Researcher: How does a binder cover a nonpolar patch while satisfying the charged side chains and exposed backbone around it? That is the problem at this largely helical site on a DNA-binding protein from Pseudomonadota.

The target sequence is: MALNPAFVHELSLLMQFDLSSTQQGLKVHSDAAPETVAAAARLFELGLTDHVDGGYLTPQGHEAAEALHMVRRKLGR

The starting minibinder, 80 residues long, is: SEEKLAKLYKKAETSPAVYIMIIALIIGLENNREPEKAREVMEEPVRMMGGSSKEAEEQAKRNIEEVAELYKEMHAELNA

This is the structural model for those sequences.
Amino acid sequence: MALNPAFVHELSLLMQFDLSSTQQGLKVHSDAAPETVAAAARLFELGLTDHVDGGYLTPQGHEAAEALHMVRRKLGR
Amino acid sequence: SEEKLAKLYKKAETSPAVYIMIIALIIGLENNREPEKAREVMEEPVRMMGGSSKEAEEQAKRNIEEVAELYKEMHAELNA
């Protein structure tokens, strides 16, 4: 079953943030794959990151990333 | 259904909790997890991220029920 591919890219991008380090941000270059650029923008629109091209996790973003890791551990492989 | 899923995507634009529930739905269905397990897992991130107001708590319960029912429908379709 194919769900929304945009959500898959957003999931992948959110998982790339390093929860063990508060100094590591993420930057999505404007010439990256269009789906990756869109995923970064959506995370920003949700208030999970502080820049449209990634940046750092907001406090809400950190909570979301923790929840995502838990979901993946319990429902994933 | 596509209509139910599209409605949830719309809610996720303004609700990180609904966003995580949709991701749980995707991952659970990809791994053919039982509906009751998926529901249990969806409740945990909602508690971690949900507000403390009575209105937010009631809305979270409704959102969990919507996503859990959709998961059950889609899981049944995959195993039909």

Modeller: Every structure and every effect on binding described here is computed, not measured. Each variant is built on the best design so far, the reference, and compared with it.

Researcher: What does Glu13→Arg + Val41→Leu, in the binder's first and third helices, do?

Modeller: It is expected to reduce affinity greatly. In the reference, Glu13 only grazes target Arg42 and Leu46, while Val41 nestles against target Val71, Lys74 and Leu75. The variant cannot be placed reliably. Leucine may crowd that spot, but the charge reversal could also be responsible.

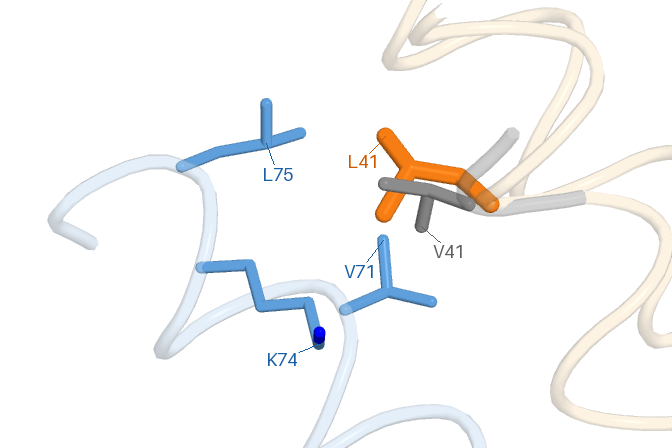
Val41→Leu, with the old side chain in gray, the new one in orange, and target Val71, Lys74 and Leu75 in blue. Here and below, any dashes link polar atoms that lie close in one sampled model; the text goes by what most predictions agree on, which may be fewer bonds.

Researcher: And Thr14→Gly, in the first helix?

Modeller: The modelled interface deteriorates sharply, leaving no dependable binding geometry. Thr14 merely brushes target Leu46, so its contacts explain little. Glycine's flexibility may destabilize the helix.

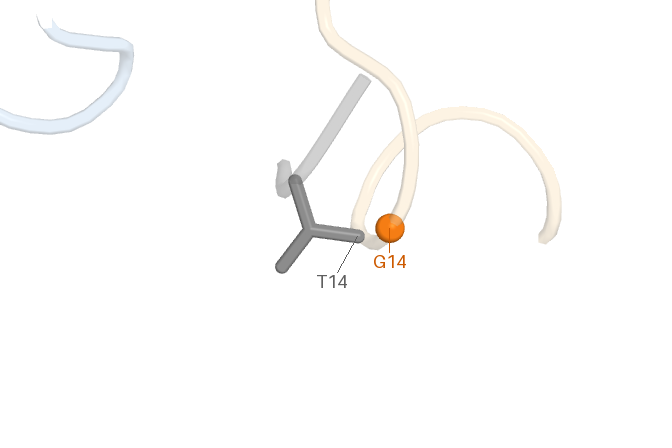
Thr14→Gly, overlaid on the reference pose, with no target residue near enough to draw.

Researcher: What about Ile26→Tyr, in the second helix?

Modeller: That is computed to be very unfavorable. Ile26 rests on target Leu3, and with tyrosine the complex becomes uncertain. The aromatic ring is plausibly too bulky to fit well beside the target's N-terminal segment.

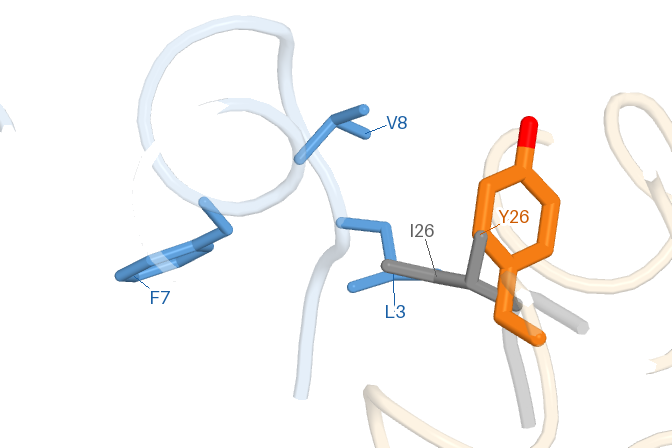
Ile26→Tyr with target Leu3, Phe7 and Val8.

Researcher: How does Ala24→Leu + Pro45→Ala, in the second and third helices, fare?

Modeller: A large reduction in affinity is expected. Ala24 originally meets target Val71, and Pro45 lies against target Ala67 and Met70; the variant has no trustworthy placement. Leucine could wedge closely packed helices apart, though its effect is not separated from that of losing proline.

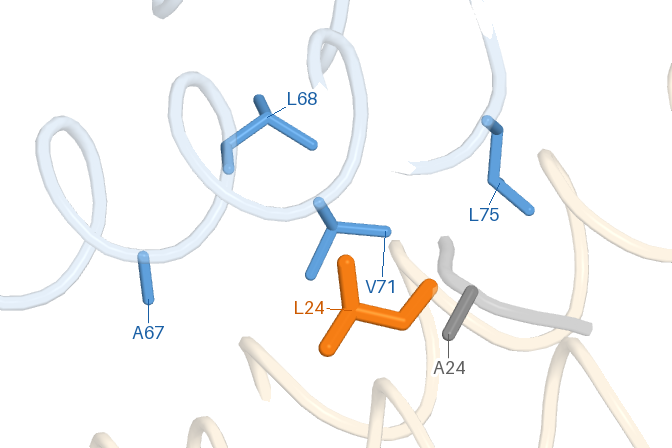
Ala24→Leu with target Ala67, Leu68, Val71 and Leu75.

Researcher: What happens with Ile22→Leu + Ile26→Gln, both in the second helix?

Modeller: The modelled interface improves, and this becomes the reference. Leu22 keeps isoleucine's contact with target Phe7. Gln26 still touches target Leu3, but also reaches Ala2 and hydrogen-bonds to the Leu3 backbone. An amide suits a loop whose backbone groups need partners, so that bond may help, although neither mutation is tested alone.

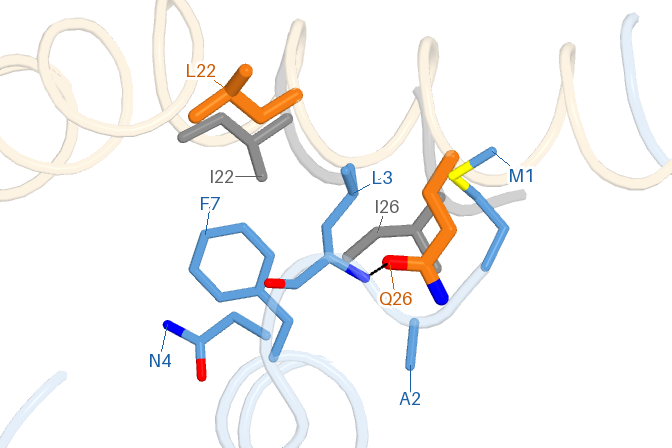
Ile22→Leu + Ile26→Gln with target Met1, Ala2, Leu3, Asn4 and Phe7.

Researcher: And Gly28→Tyr, further along that helix?

Modeller: It is computed to be strongly unfavorable. Gly28 makes only glancing contact with target Leu75, and the tyrosine variant finds no convincing pose. There may be no room for a ring where the reference has no side chain.

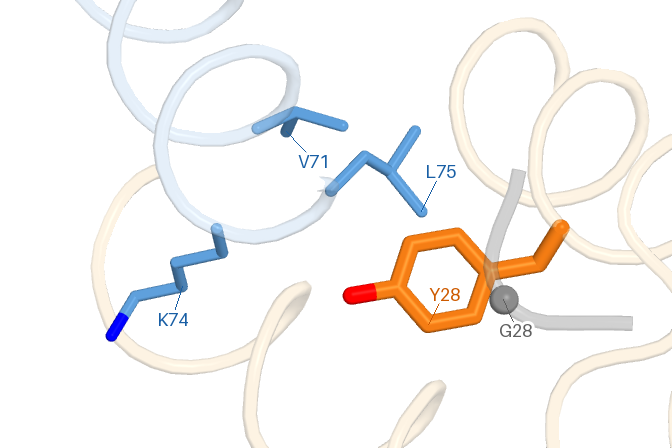
Gly28→Tyr with target Val71, Lys74 and Leu75.

Researcher: What does Tyr9→Phe do in the first helix?

Modeller: It is expected to enhance affinity greatly, and it is carried forward. Tyr9 hydrogen-bonds to the backbone of target Leu3 and Asn4 and leans on Leu3 and Phe7. Phe9 gives up those bonds and sits against Leu3, Asn4 and Phe7. Binder Gln26 gains a bond to the target Met1 backbone and contact with Phe7, while some packing elsewhere is lost. Removing the hydroxyl may let the target's N-terminus settle better: a hydrogen bond does not always repay the cost of taking a polar group out of water.

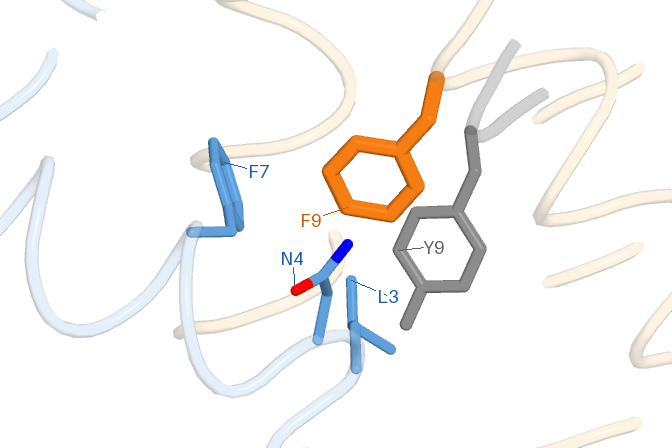
Tyr9→Phe with target Leu3, Asn4 and Phe7.

Researcher: How about Arg33→Lys, in the loop after the second helix?

Modeller: The modelled interface deteriorates. Arg33 touches target Leu75 and hydrogen-bonds to its backbone, despite the nearby positive charge of target Arg77. Lys33 contacts both residues without that bond. Elsewhere, among other shifts, binder Ile23 loses target Leu11 and Val71, and binder Gln26 loses its bond to target Met1. The cost may lie in that wider rearrangement.

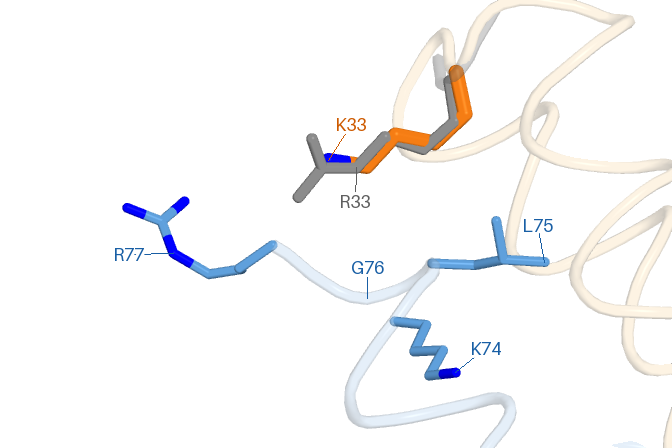
Arg33→Lys with target Lys74, Leu75, Gly76 and Arg77.

Researcher: What about Ile23→Ala + Pro45→Val, in the second and third helices?

Modeller: The pair is computed to be favorable and joins the reference. Ile23 contacts target Leu11, Leu68 and Val71, whereas Ala23 keeps only Leu11. Val45 skims target Met70 and Val71, replacing proline's packing against Ala67 and Met70. Other contacts shift both ways, with binder Pro16, Tyr19 and Ile20 gaining target Leu48, Leu11 and Leu68, respectively. Alanine may let its neighbors seat better, or removing proline may relax the third helix; the pair cannot distinguish these.

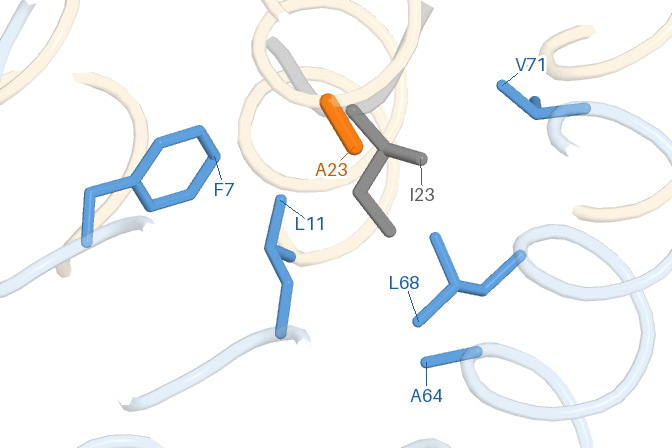
Ile23→Ala with target Phe7, Leu11, Ala64, Leu68 and Val71.

Researcher: What does Arg33→Lys do on this background?

Modeller: Predicted affinity is essentially unchanged, and arginine stays. Lysine keeps the contact with target Leu75 but loses arginine's hydrogen bonds to the Leu75 and Gly76 backbone. Those bonds therefore seem dispensable here, and the mutation's effect appears to depend on the surrounding interface.

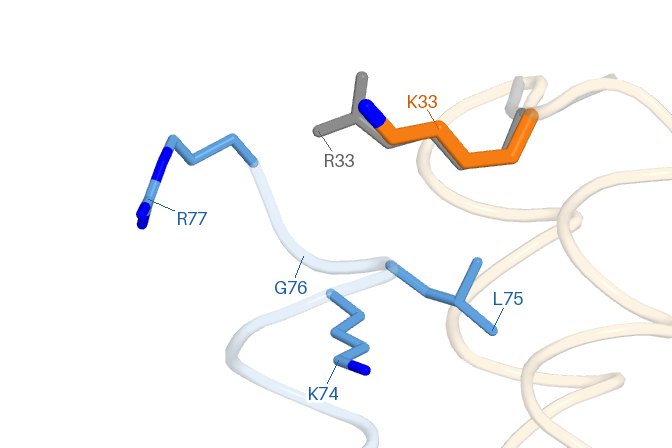
Arg33→Lys beside target Lys74, Leu75, Gly76 and Arg77.

Researcher: And Ala24→Trp, in the second helix?

Modeller: It is expected to reduce affinity. Trp24 retains alanine's contact with target Val71 and adds Leu75, which binder Ala38 now also touches. Added contacts do not explain a loss, but together with the earlier leucine variant this suggests that position 24 has little room.

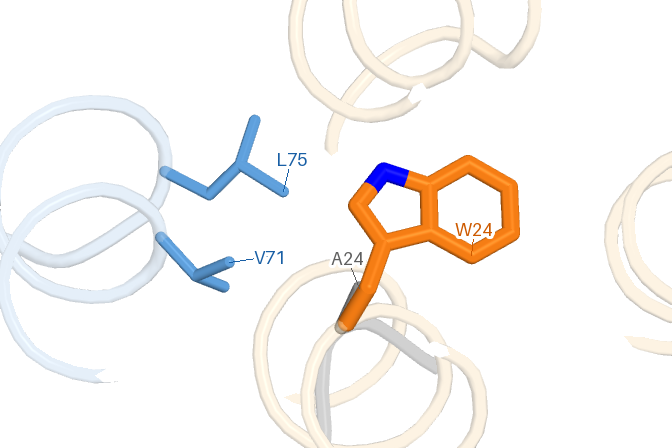
Ala24→Trp with target Val71 and Leu75.

Researcher: How does Phe9→Arg + Ala23→Leu compare?

Modeller: The modelled interface deteriorates severely. Phe9 lies against target Asn4 and Phe7, but Arg9 scarcely reaches Asn4. Leu23 adds target Phe7 and Leu68 to its Leu11 contact, while binder Tyr19 loses Leu11 and binder Gln26 loses its bond to target Met1. Lost aromatic packing, renewed bulk at position 23, or both could be responsible.

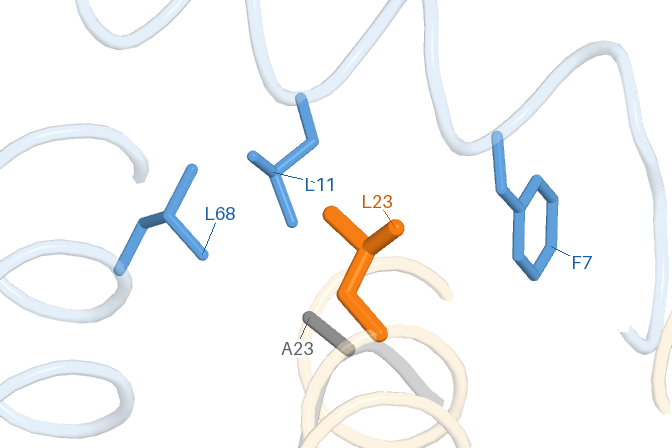
Ala23→Leu with target Phe7, Leu11 and Leu68.

Researcher: What about Leu25→Phe, in the second helix?

Modeller: It is computed to be about neutral, so leucine remains. Either side chain contacts target Leu3, although with phenylalanine, binder Met74 and Leu78 lose touch with target Leu3 and Met1, respectively. The position seems to tolerate either nonpolar shape.

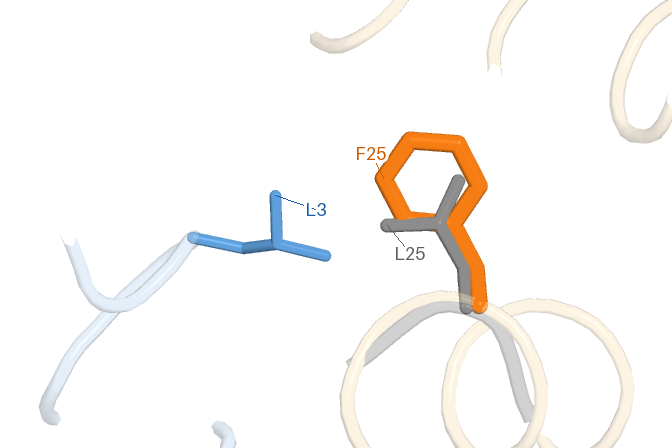
Leu25→Phe with target Leu3.

Researcher: And Tyr19→Met + Glu44→Phe, in the second and third helices?

Modeller: Affinity is expected to fall steeply. Tyr19 spans target Phe7, Leu11, Leu46 and Leu48 and hydrogen-bonds to Glu10; methionine keeps only Phe7 and Leu48. Phe44 touches target Met70 and Lys74 but cannot replace glutamate's salt bridge to that lysine. Binder Gln26 also loses its backbone bonds. Each mutation removes a polar pairing, so either could contribute.

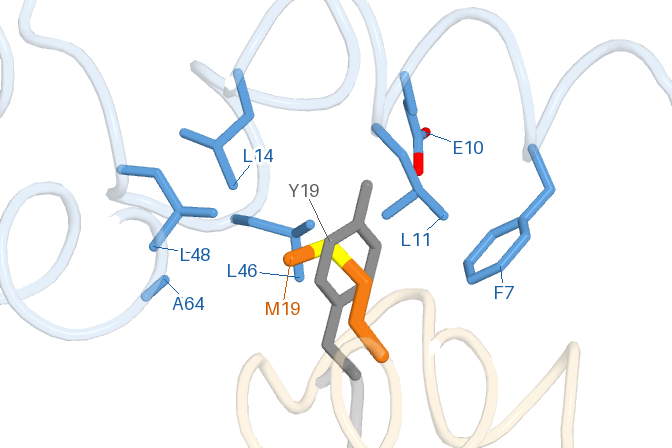
Tyr19→Met with target Phe7, Glu10, Leu11, Leu46 and Leu48 among the residues drawn.

Researcher: What does Ala12→Ile do in the first helix?

Modeller: It is computed to be unfavorable. Alanine hardly reaches target Leu46, whereas isoleucine packs against it, but binder Pro16 loses target Leu48. The branched side chain may gain its contact by nudging the neighboring helix out of place.

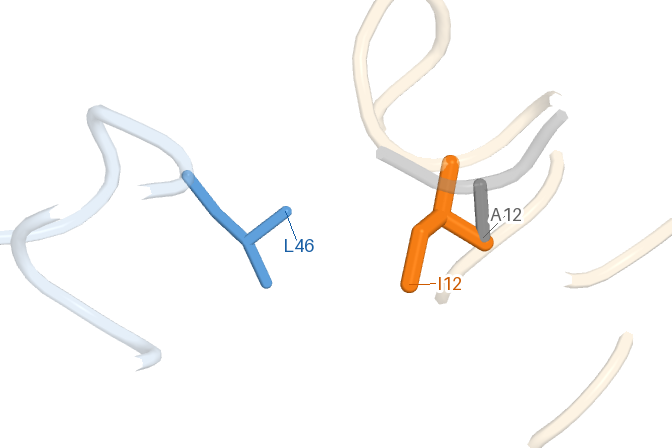
Ala12→Ile with target Leu46.

Researcher: How about Tyr19→Val + Leu29→Val, both in the second helix?

Modeller: The modelled interface deteriorates greatly. Of tyrosine's target partners, Val19 retains only Phe7, and Val29 loses leucine's faint contact with target Met1. Binder Gln26 again loses its backbone bonds. Both variants replacing Tyr19 suggest that its ring and hydroxyl matter, though neither isolates it.

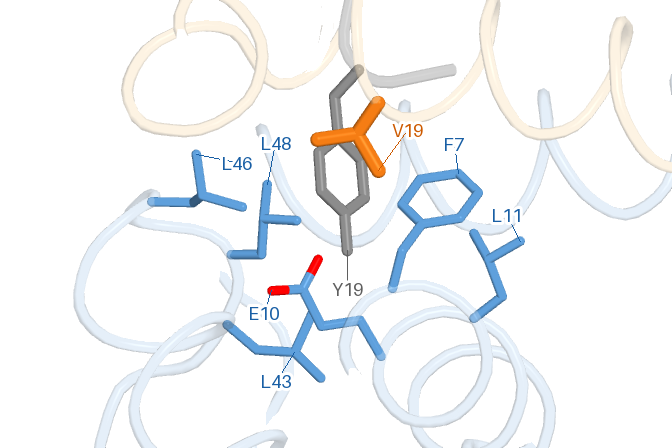
Tyr19→Val with target Phe7, Glu10, Leu11, Leu43, Leu46 and Leu48.

Researcher: What happens with Ile20→Glu + Ile27→Leu, in the same helix?

Modeller: This is computed to be highly unfavorable, with no reliable complex. In the reference, Ile20 covers target Ala64, Ala67 and Leu68, and Ile27 meets target Val71 and Leu75. Burying a carboxylate on that nonpolar surface is the likelier cause, though leucine's different branching may contribute.

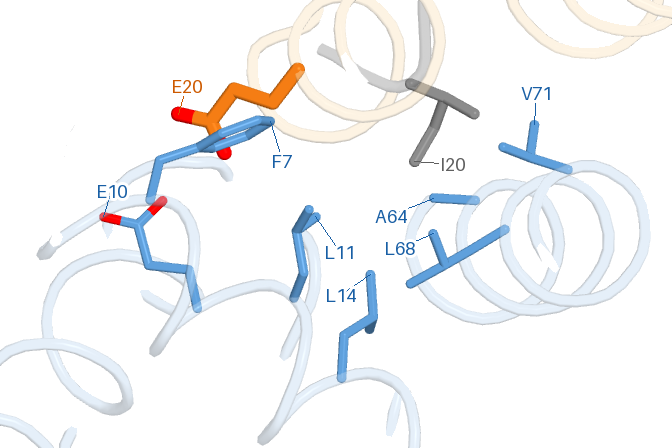
Ile20→Glu, overlaid on the reference pose, with target residues including Leu11, Ala64, Leu68 and Val71.

Researcher: And Gln26→Tyr + Val41→Phe, in the second and third helices?

Modeller: It is expected to reduce affinity sharply. Tyr26 trades glutamine's bonds to the target Met1 and Leu3 backbone for a bond to the Asn4 backbone, and spreads over Leu3, Asn4, Phe7 and Val8. Phe41 keeps target Met70, Lys74 and Leu75 but loses Val71. Both positions also grew in earlier unfavorable variants, so excess bulk at either is plausible.

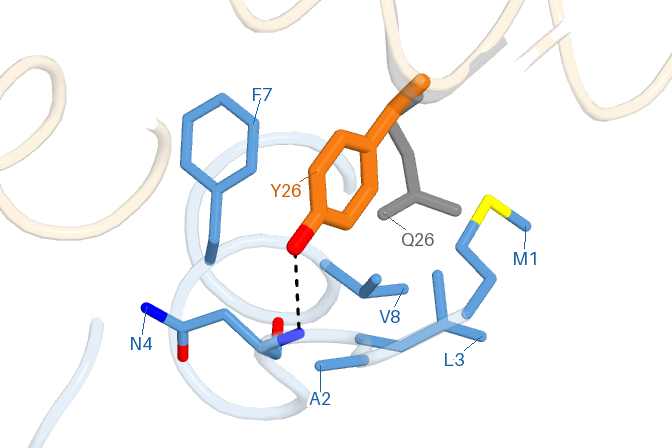
Gln26→Tyr with target Met1, Ala2, Leu3, Asn4, Phe7 and Val8.

Researcher: Which design ranks best overall?

Modeller: The one carrying Tyr9→Phe + Ile22→Leu + Ile23→Ala + Ile26→Gln + Pro45→Val. Its interface is confidently modelled and is computed to be far more favorable than the start's.

Its sequence is: SEEKLAKLFKKAETSPAVYIMLAALQIGLENNREPEKAREVMEEVVRMMGGSSKEAEEQAKRNIEEVAELYKEMHAELNA

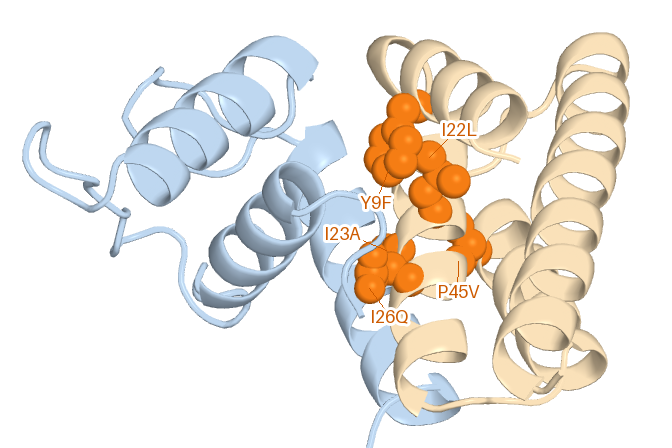
The whole final complex, with the target pale blue, the binder pale orange, and side chains that differ from the start as orange spheres.

Researcher: What does this target want from a binder?

Modeller: The predictions favor a mostly nonpolar second helix at the center, with Ile20 and Ile27 along the target helix bearing Ala64 through Leu75, and Leu22 on target Phe7. Binder Tyr19 combines packing with a hydrogen bond to target Glu10. Small residues appear preferable at binder positions 12, 24 and 28, and perhaps 23.

At the target's N-terminus, they favor phenylalanine at binder position 9, the clearest single gain, and a slender, backbone-bonding glutamine at 26. On the other flank, the best model keeps binder Val41 against target Val71 and binder Glu44 paired with target Lys74, though support for these comes from paired mutations.

They disfavor glycine at binder position 14, tyrosine at 26 and, less directly, charge at 9 or 20 and smaller side chains at 19. Above all, they caution against adding bulk just to gain contacts: several larger side chains touch more of the target while predicted affinity falls.